A phenylalanine on a loop near the target's N terminus is the most distinctive residue of this site, surrounded by side chains from both chains of an antibody Fv. The target is a four helix bundle protein from Flavobacteriales, and the antibody spans that loop and the neighbouring helices. All structures and binding effects here are predicted by computer, and none is measured in a laboratory.

Target sequence: MEVNEPNFDKIYNLEDRLVRFAGECIFFVRKLDKTFELDYYKNQLIRSSGSVALNYGEAQGSITDKDFIFKVSLAVKELKESRNSLKVIDYINEGNLEERKWLLTEVEELIAIASKMINNKK

Starting antibody: VH: EVQLVQSGAEVKKPGSSVKVSCKASGGSINKLDISWVRQAPGQGLEWMGVIYPSVDYTNYAQKFQGRVTITADESTSTAYMELSSLRSEDTAVYYCARTVPPARALVSWGQGTLVTVSS VL: NFMLTQPHSVSESPGKTVTISCTRSSGSIGINFVQWYQQRPGSAPTTVIYEDSKRPSGVPDRFSGSIDSSSNSASLTISGLKTEDEADYYCQSLGDDVSSVVFGGGTKLTVL

In silico complex, binder last:
Amino acid sequence: MEVNEPNFDKIYNLEDRLVRFAGECIFFVRKLDKTFELDYYKNQLIRSSGSVALNYGEAQGSITDKDFIFKVSLAVKELKESRNSLKVIDYINEGNLEERKWLLTEVEELIAIASKMINNKK
Amino acid sequence: EVQLVQSGAEVKKPGSSVKVSCKASGGSINKLDISWVRQAPGQGLEWMGVIYPSVDYTNYAQKFQGRVTITADESTSTAYMELSSLRSEDTAVYYCARTVPPARALVSWGQGTLVTVSS
Amino acid sequence: NFMLTQPHSVSESPGKTVTISCTRSSGSIGINFVQWYQQRPGSAPTTVIYEDSKRPSGVPDRFSGSIDSSSNSASLTISGLKTEDEADYYCQSLGDDVSSVVFGGGTKLTVL
């Protein structure tokens, strides 16, 4: 599947990055072994990463700065939950190493960008 | 395919400011993350900062904090880098480049803009 | 932030293989993705390796990138050297600050 290889000709905005992050999380967890402990973190990662894209999408329709800040803050919360699930999976050394590095690298930047957007609106 | 075209060379006096433009074609500037990198004569590459226009996000290298301002204008599809309080050591070629996540790989480099600071 | 140290220059004959090192001063090289750029005289840099070891479309497979945790370094390896490979090469990593970038000092490759 070509979705995992970056295309330098593609144009990305933050919403596209969040959708890609959620999609890459899906591809990553599909390759994990089926065990009791992994199933918990798989489900949490899918839920949280998907919720980020939805919350940010709703924030783009906000009328007031206060509503925007609230909705982006929800996205930050879900990004931090995604990061924690990824950190646990990384700690136990499960899944493809380069994919974990990619996801952990991306989630850190997404948290920082979203946090900055909140601060810029205050 | 995104292409970045920069403004022409400039000669500036110490203490003044310079504003270099970087016009994007093949895509909206609002969908591009743009880094600025400079290179003094005979020296290496030095990252100055980045802008993510779609979310009004900027970050500057600590060395340039307070002197550099990076902006974007969606209506003209152009990013700008302004460096103030110029000194002779600011003489360099200034590049804009597209930043691609998550690696922050710099691609689609502009042709470069020579800024010479001399008395 | 940390520093990325490259040899100032390397040289090798056409057809041979050269390796350019990029050593990280503090923290693990493996934590952040490493990129490699080629810059010919008078030209803007171009990307030859991204995300440690991946090649952009159009870059020959004789260019390869790798990470060595034991020496805390990244390497760019160019096999089958051609005279057109004569250029300056820079490694680049993600900085400790969000969205920041760190470059190595650059290596001049001479093909004799």

Numbering runs sequentially along each chain and follows no antibody scheme. Each design is made from, and compared with, the best so far, called the incumbent.

## Design 1

What comes of mutating heavy-chain tyrosine 52 to phenylalanine and heavy-chain arginine 104 to lysine? The tyrosine rests on target Ile113 and hydrogen-bonds to target Glu109, which also forms a salt bridge with the arginine.

Result: The pair is predicted to improve binding, and this design becomes the incumbent. Phe52 keeps the Ile113 contact and Lys104 the salt bridge. Glu109 gains a hydrogen bond from the heavy-chain Ala103 backbone, which may compensate for the missing hydroxyl. Neither mutation can be credited alone.

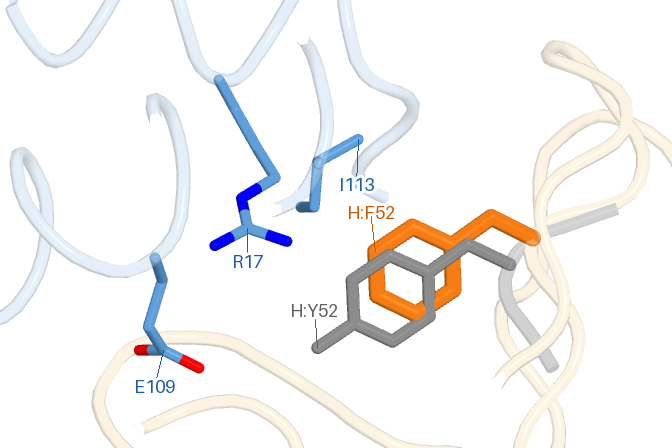
Heavy-chain tyrosine 52 (gray) to phenylalanine (orange), with target Arg17, Glu109 and Ile113 in blue. Only one of the repeated predictions is pictured each time, with dashes for its possible hydrogen bonds; the description keeps to bonds found in a majority of the models.

## Design 2

How does the antibody respond to light-chain glutamate 51 to tryptophan and light-chain valine 98 to asparagine? The glutamate sits near the like-charged target Glu98, and the valine touches target Glu108.

Result: This design is expected to be a weaker binder, so the incumbent stays. Trp51 reaches target Glu5, Pro6 and Trp102, and Asn98 still meets Glu108. However, heavy-chain Lys104 loses its salt bridge to target Glu109, which may outweigh the added packing.

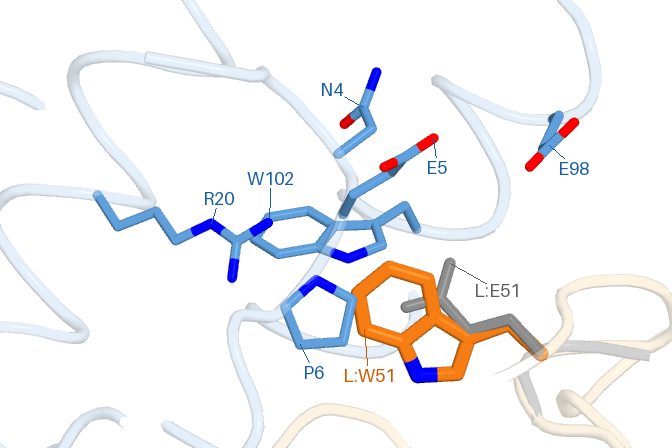
Light-chain glutamate 51 to tryptophan, near target Glu5, Pro6, Glu98 and Trp102.

## Design 3

What about heavy-chain lysine 31 to asparagine with heavy-chain alanine 105 to threonine? The lysine lies against target Ile11, while the alanine has no lasting contact with the target.

Result: Predicted binding improves, and both mutations carry forward. Asn31 still lies against Ile11 and Thr105 finds no steady partner, so the contacts do not explain the gain.

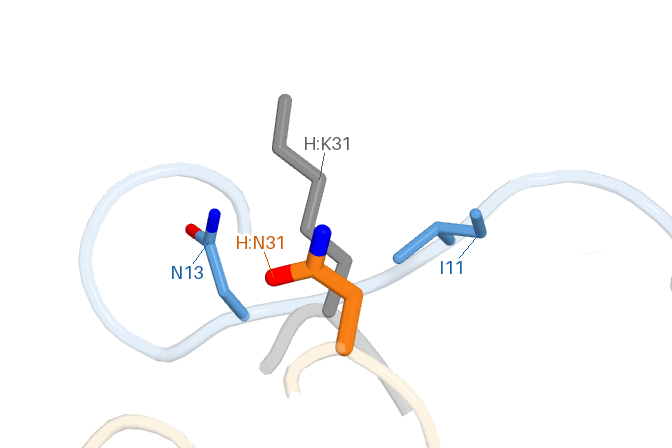
Heavy-chain lysine 31 to asparagine, beside target Ile11 and Asn13.

## Design 4

In CDR-H3, a proline rests against target Trp102. What follows from mutating this residue, heavy-chain proline 102, to phenylalanine?

Result: The mutation is predicted to impair binding severely and is dropped. The new ring touches target Pro6, Arg20 and Trp102, but target Glu109 loses its contacts with heavy-chain Ala103 and light-chain Leu94. Proline is compact and restricts the backbone, so it probably holds the loop in a shape that fits here.

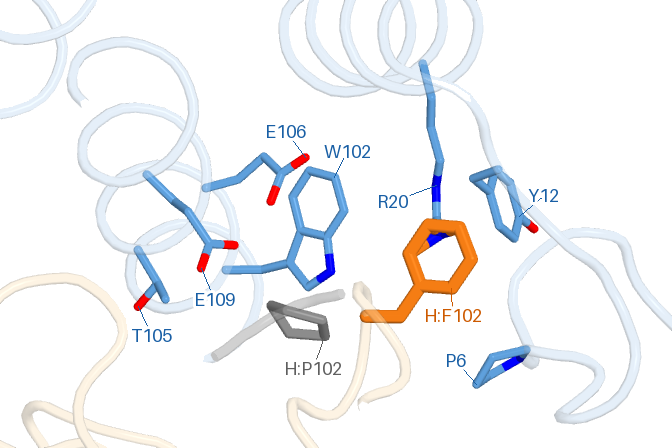
Heavy-chain proline 102 to phenylalanine, among target Pro6, Arg20, Trp102 and Glu109.

## Design 5

What is the effect of light-chain glycine 30 to alanine plus light-chain aspartate 52 to glycine? Both engage target Lys101, position 30 through a backbone hydrogen bond and position 52 through a salt bridge.

Result: A weaker binder is expected, and the incumbent stands. Ala30 preserves the hydrogen bond, but Gly52 cannot pair with the lysine. Losing that charge partner is the likely cost, though the mutations are not tested separately.

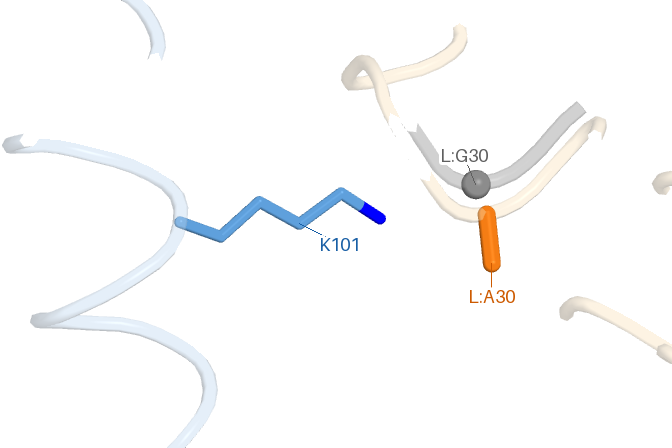
Light-chain glycine 30 to alanine, next to target Lys101.

## Design 6

How does heavy-chain proline 102 to tyrosine fare alongside light-chain serine 53 to aspartate? The proline contacts target Trp102, and the serine only grazes target Glu98.

Result: This design is expected to be a much weaker binder and is set aside. Tyr102 meets Trp102 and hydrogen-bonds to target Arg20, while Asp53 makes no stable contact. The same contacts with target Glu109 vanish as with phenylalanine, again suggesting that a large ring disturbs the loop.

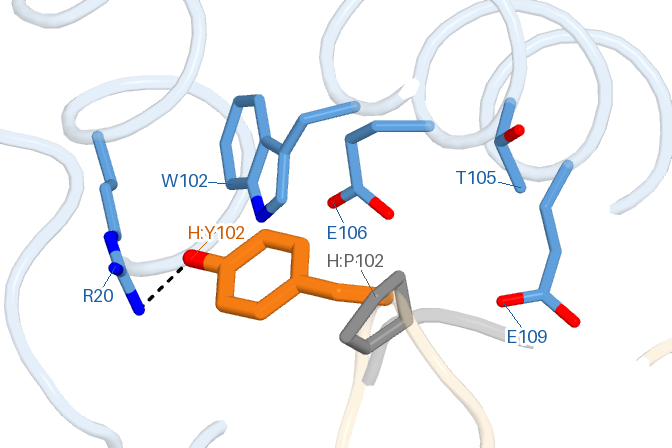
Heavy-chain proline 102 to tyrosine, with target Arg20, Trp102 and Glu109.

## Design 7

What does heavy-chain aspartate 33 to leucine do alone? In the incumbent, this CDR-H1 aspartate just brushes target Tyr12.

Result: The mutation is predicted to improve binding, giving a new incumbent. Leu33 lightly touches target Arg17 and Glu109. Nearby, heavy-chain Phe52 gains target Asn13 and Leu14, and heavy-chain Leu32 gains target Ile11, although the heavy-chain Ala103 hydrogen bond is among the contacts lost. Replacing a poorly paired charge may let the neighbours settle closer.

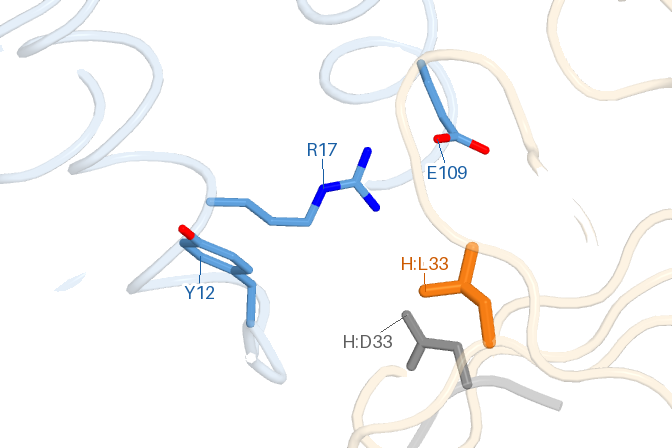
Heavy-chain aspartate 33 to leucine, near target Tyr12, Arg17 and Glu109.

## Design 8

What happens with heavy-chain phenylalanine 52 to tyrosine and light-chain serine 100 to aspartate? The phenylalanine contacts target Asn13, Leu14 and Ile113, while the serine has no regular partner on the target.

Result: Predicted binding is about unchanged, and the incumbent remains. Tyr52 keeps Ile113 and hydrogen-bonds to the backbone of target Tyr12 and Leu14, while Asp100 stays unengaged. Hydrogen bonds appear to substitute for packing, so either ring seems acceptable.

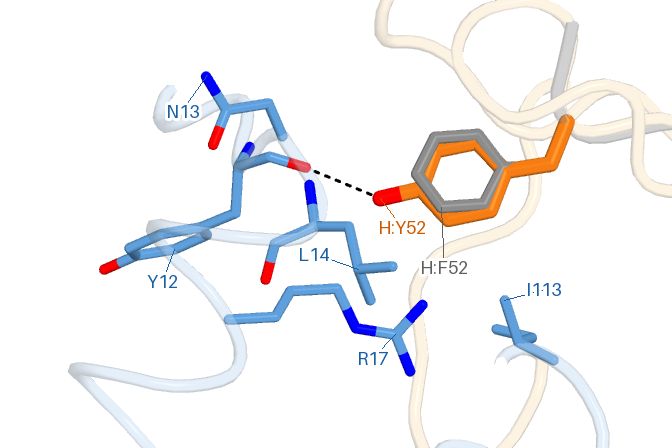
Heavy-chain phenylalanine 52 to tyrosine, with target Tyr12, Asn13, Leu14 and Ile113.

## Design 9

One antibody tyrosine lies across target Ile113 and Lys116, and another against target Phe8. What if they are mutated, respectively heavy-chain tyrosine 57 to glycine and light-chain tyrosine 50 to phenylalanine?

Result: A far weaker binder is expected, and neither mutation is kept. Phe50 still touches Phe8, whereas Gly57 loses hold of the helix and heavy-chain Asp56 loses its backbone hydrogen bond to target Asn120. Removing the ring at 57 is the more plausible cause.

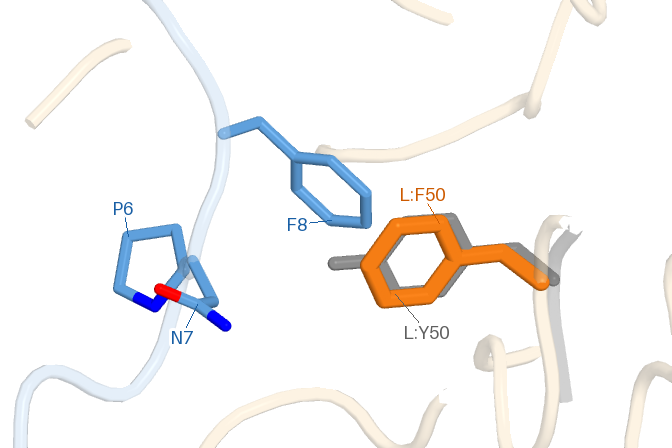
Light-chain tyrosine 50 to phenylalanine, beside target Pro6, Asn7 and Phe8.

## Design 10

Where do heavy-chain phenylalanine 52 to asparagine and light-chain isoleucine 31 to asparagine lead? The ring sits against target Asn13, Leu14 and Ile113, and the isoleucine skims target Lys101 and Thr105.

Result: Together they are predicted to impair binding, leaving the incumbent in place. Asn52 only grazes target Tyr12 and Arg17, and light-chain Asn31 only grazes Lys101. A small polar side chain at 52 probably cannot cover the hydrophobic surface of Leu14 and Ile113.

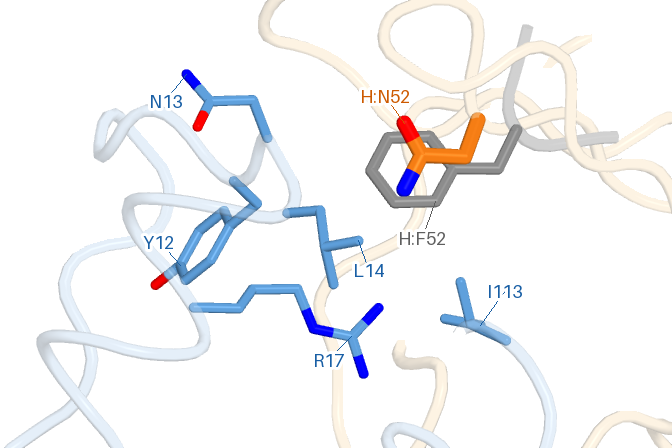
Heavy-chain phenylalanine 52 to asparagine, among target Tyr12, Leu14, Arg17 and Ile113.

## Design 11

How do heavy-chain valine 55 to leucine and light-chain proline 56 to tyrosine play out? The valine touches target Leu14 and Met117, and the proline touches target Phe8.

Result: Binding is predicted to suffer greatly, so both are discarded. The new residues keep the same partners, but heavy-chain Phe52 loses target Leu14 and Ile113. Extra bulk may displace that ring, though either mutation could be responsible.

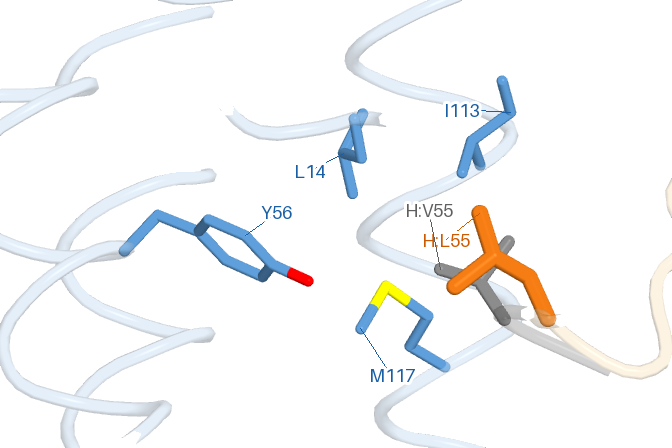
Heavy-chain valine 55 to leucine, near target Leu14, Ile113 and Met117.

## Design 12

What results from heavy-chain arginine 98 to phenylalanine with light-chain asparagine 32 to glutamate? The arginine hydrogen-bonds to the backbone of target Phe8 and Lys10, and the asparagine's backbone bonds to target Lys101.

Result: The design is expected to be a weaker binder and is not adopted. Phe98 leans on target Phe8 and Tyr12, and Glu32 hydrogen-bonds to target Thr105. These contacts apparently do not repay the hydrogen bonds given up.

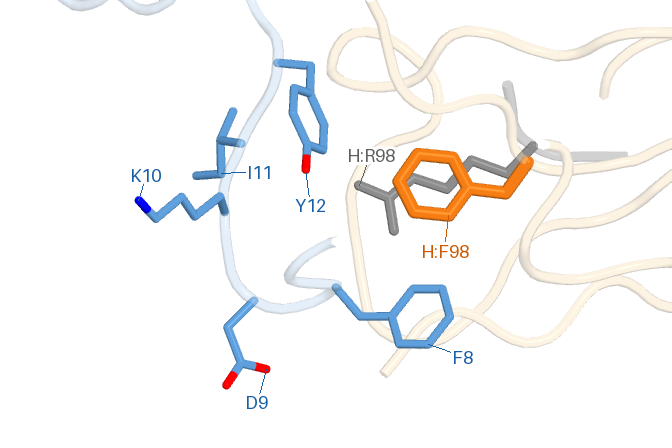
Heavy-chain arginine 98 to phenylalanine, along the target loop from Phe8 to Tyr12.

## Design 13

What of heavy-chain asparagine 31 to histidine with heavy-chain arginine 98 to tryptophan? The asparagine brushes target Ile11, Tyr12 and Asn13, while the arginine holds the backbone of target Phe8 and Lys10.

Result: These mutations are predicted to impair binding, and the incumbent holds. His31 contacts Asn13, and Trp98 rests on Phe8 and Ile11. Both aromatic replacements at 98 lose the bonds to the loop backbone, suggesting that it prefers arginine's hydrogen-bond donors, although neither is tested alone.

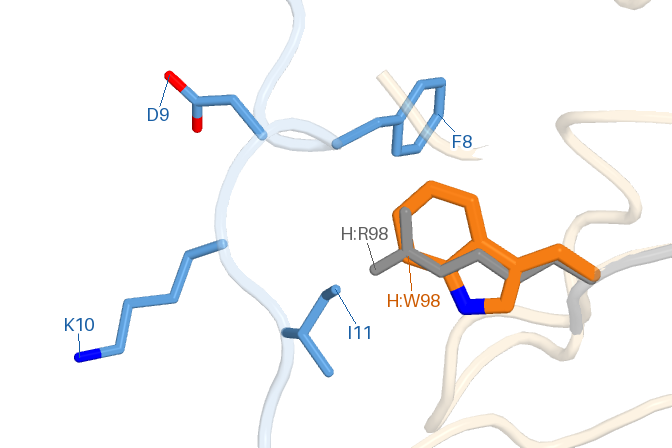
Heavy-chain arginine 98 to tryptophan, with target Phe8, Asp9, Lys10 and Ile11.

## Design 14

How does heavy-chain asparagine 31 to aspartate fare by itself? The asparagine makes only glancing contact with target Ile11, Tyr12 and Asn13.

Result: Binding is expected to stay much the same, and the incumbent is retained. Asp31 makes the same light contacts, probably too peripheral for its charge to matter much.

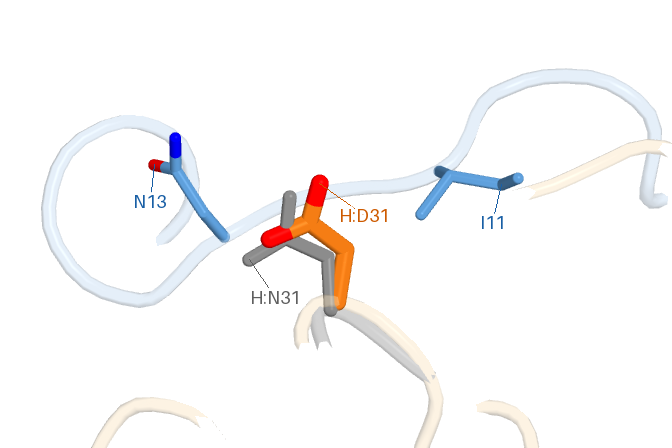
Heavy-chain asparagine 31 to aspartate, beside target Ile11 and Asn13.

## Which design is best overall?

Design 7 is expected to be a far stronger binder than the start. Its mutations are all in the heavy chain: lysine 31 to asparagine, aspartate 33 to leucine, tyrosine 52 to phenylalanine, arginine 104 to lysine and alanine 105 to threonine.

Final antibody: VH: EVQLVQSGAEVKKPGSSVKVSCKASGGSINNLLISWVRQAPGQGLEWMGVIFPSVDYTNYAQKFQGRVTITADESTSTAYMELSSLRSEDTAVYYCARTVPPAKTLVSWGQGTLVTVSS VL: NFMLTQPHSVSESPGKTVTISCTRSSGSIGINFVQWYQQRPGSAPTTVIYEDSKRPSGVPDRFSGSIDSSSNSASLTISGLKTEDEADYYCQSLGDDVSSVVFGGGTKLTVL

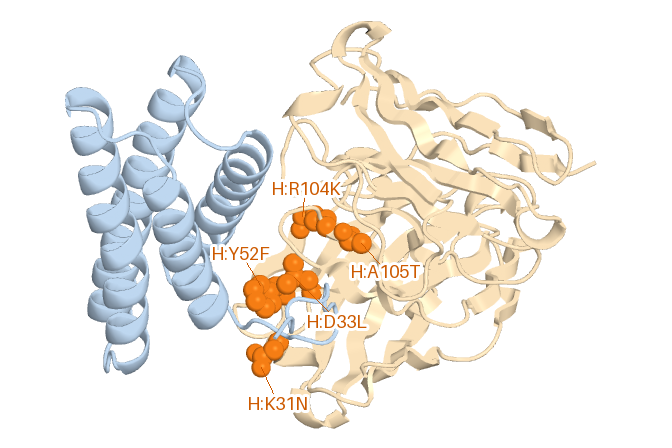
The whole final complex, with the target pale blue, the antibody pale orange and the mutated side chains as orange spheres.

## What does this target want from a binder?

The predictions favor hydrophobic cover for target Leu14, Ile113 and Met117, supplied in the heavy chain by an aromatic ring at 52, a compact valine at 55 and tyrosine at 57, with leucine preferred to aspartate at 33. They favor opposite charges on the helices, with heavy-chain Lys104 facing target Glu109 and light-chain Asp52 facing target Lys101. Around target Phe8, the favored designs keep heavy-chain Arg98 bonded to the backbone, while heavy-chain Val100 and Val107 and light-chain Tyr50 and Pro56 supply the packing.

The clearest change to avoid is a large aromatic in place of heavy-chain Pro102. Paired mutations also argue, less certainly, against removing the heavy-chain rings at 52 or 57, enlarging heavy-chain Val55 or light-chain Pro56, and trading salt bridges or Arg98's hydrogen bonds for extra packing.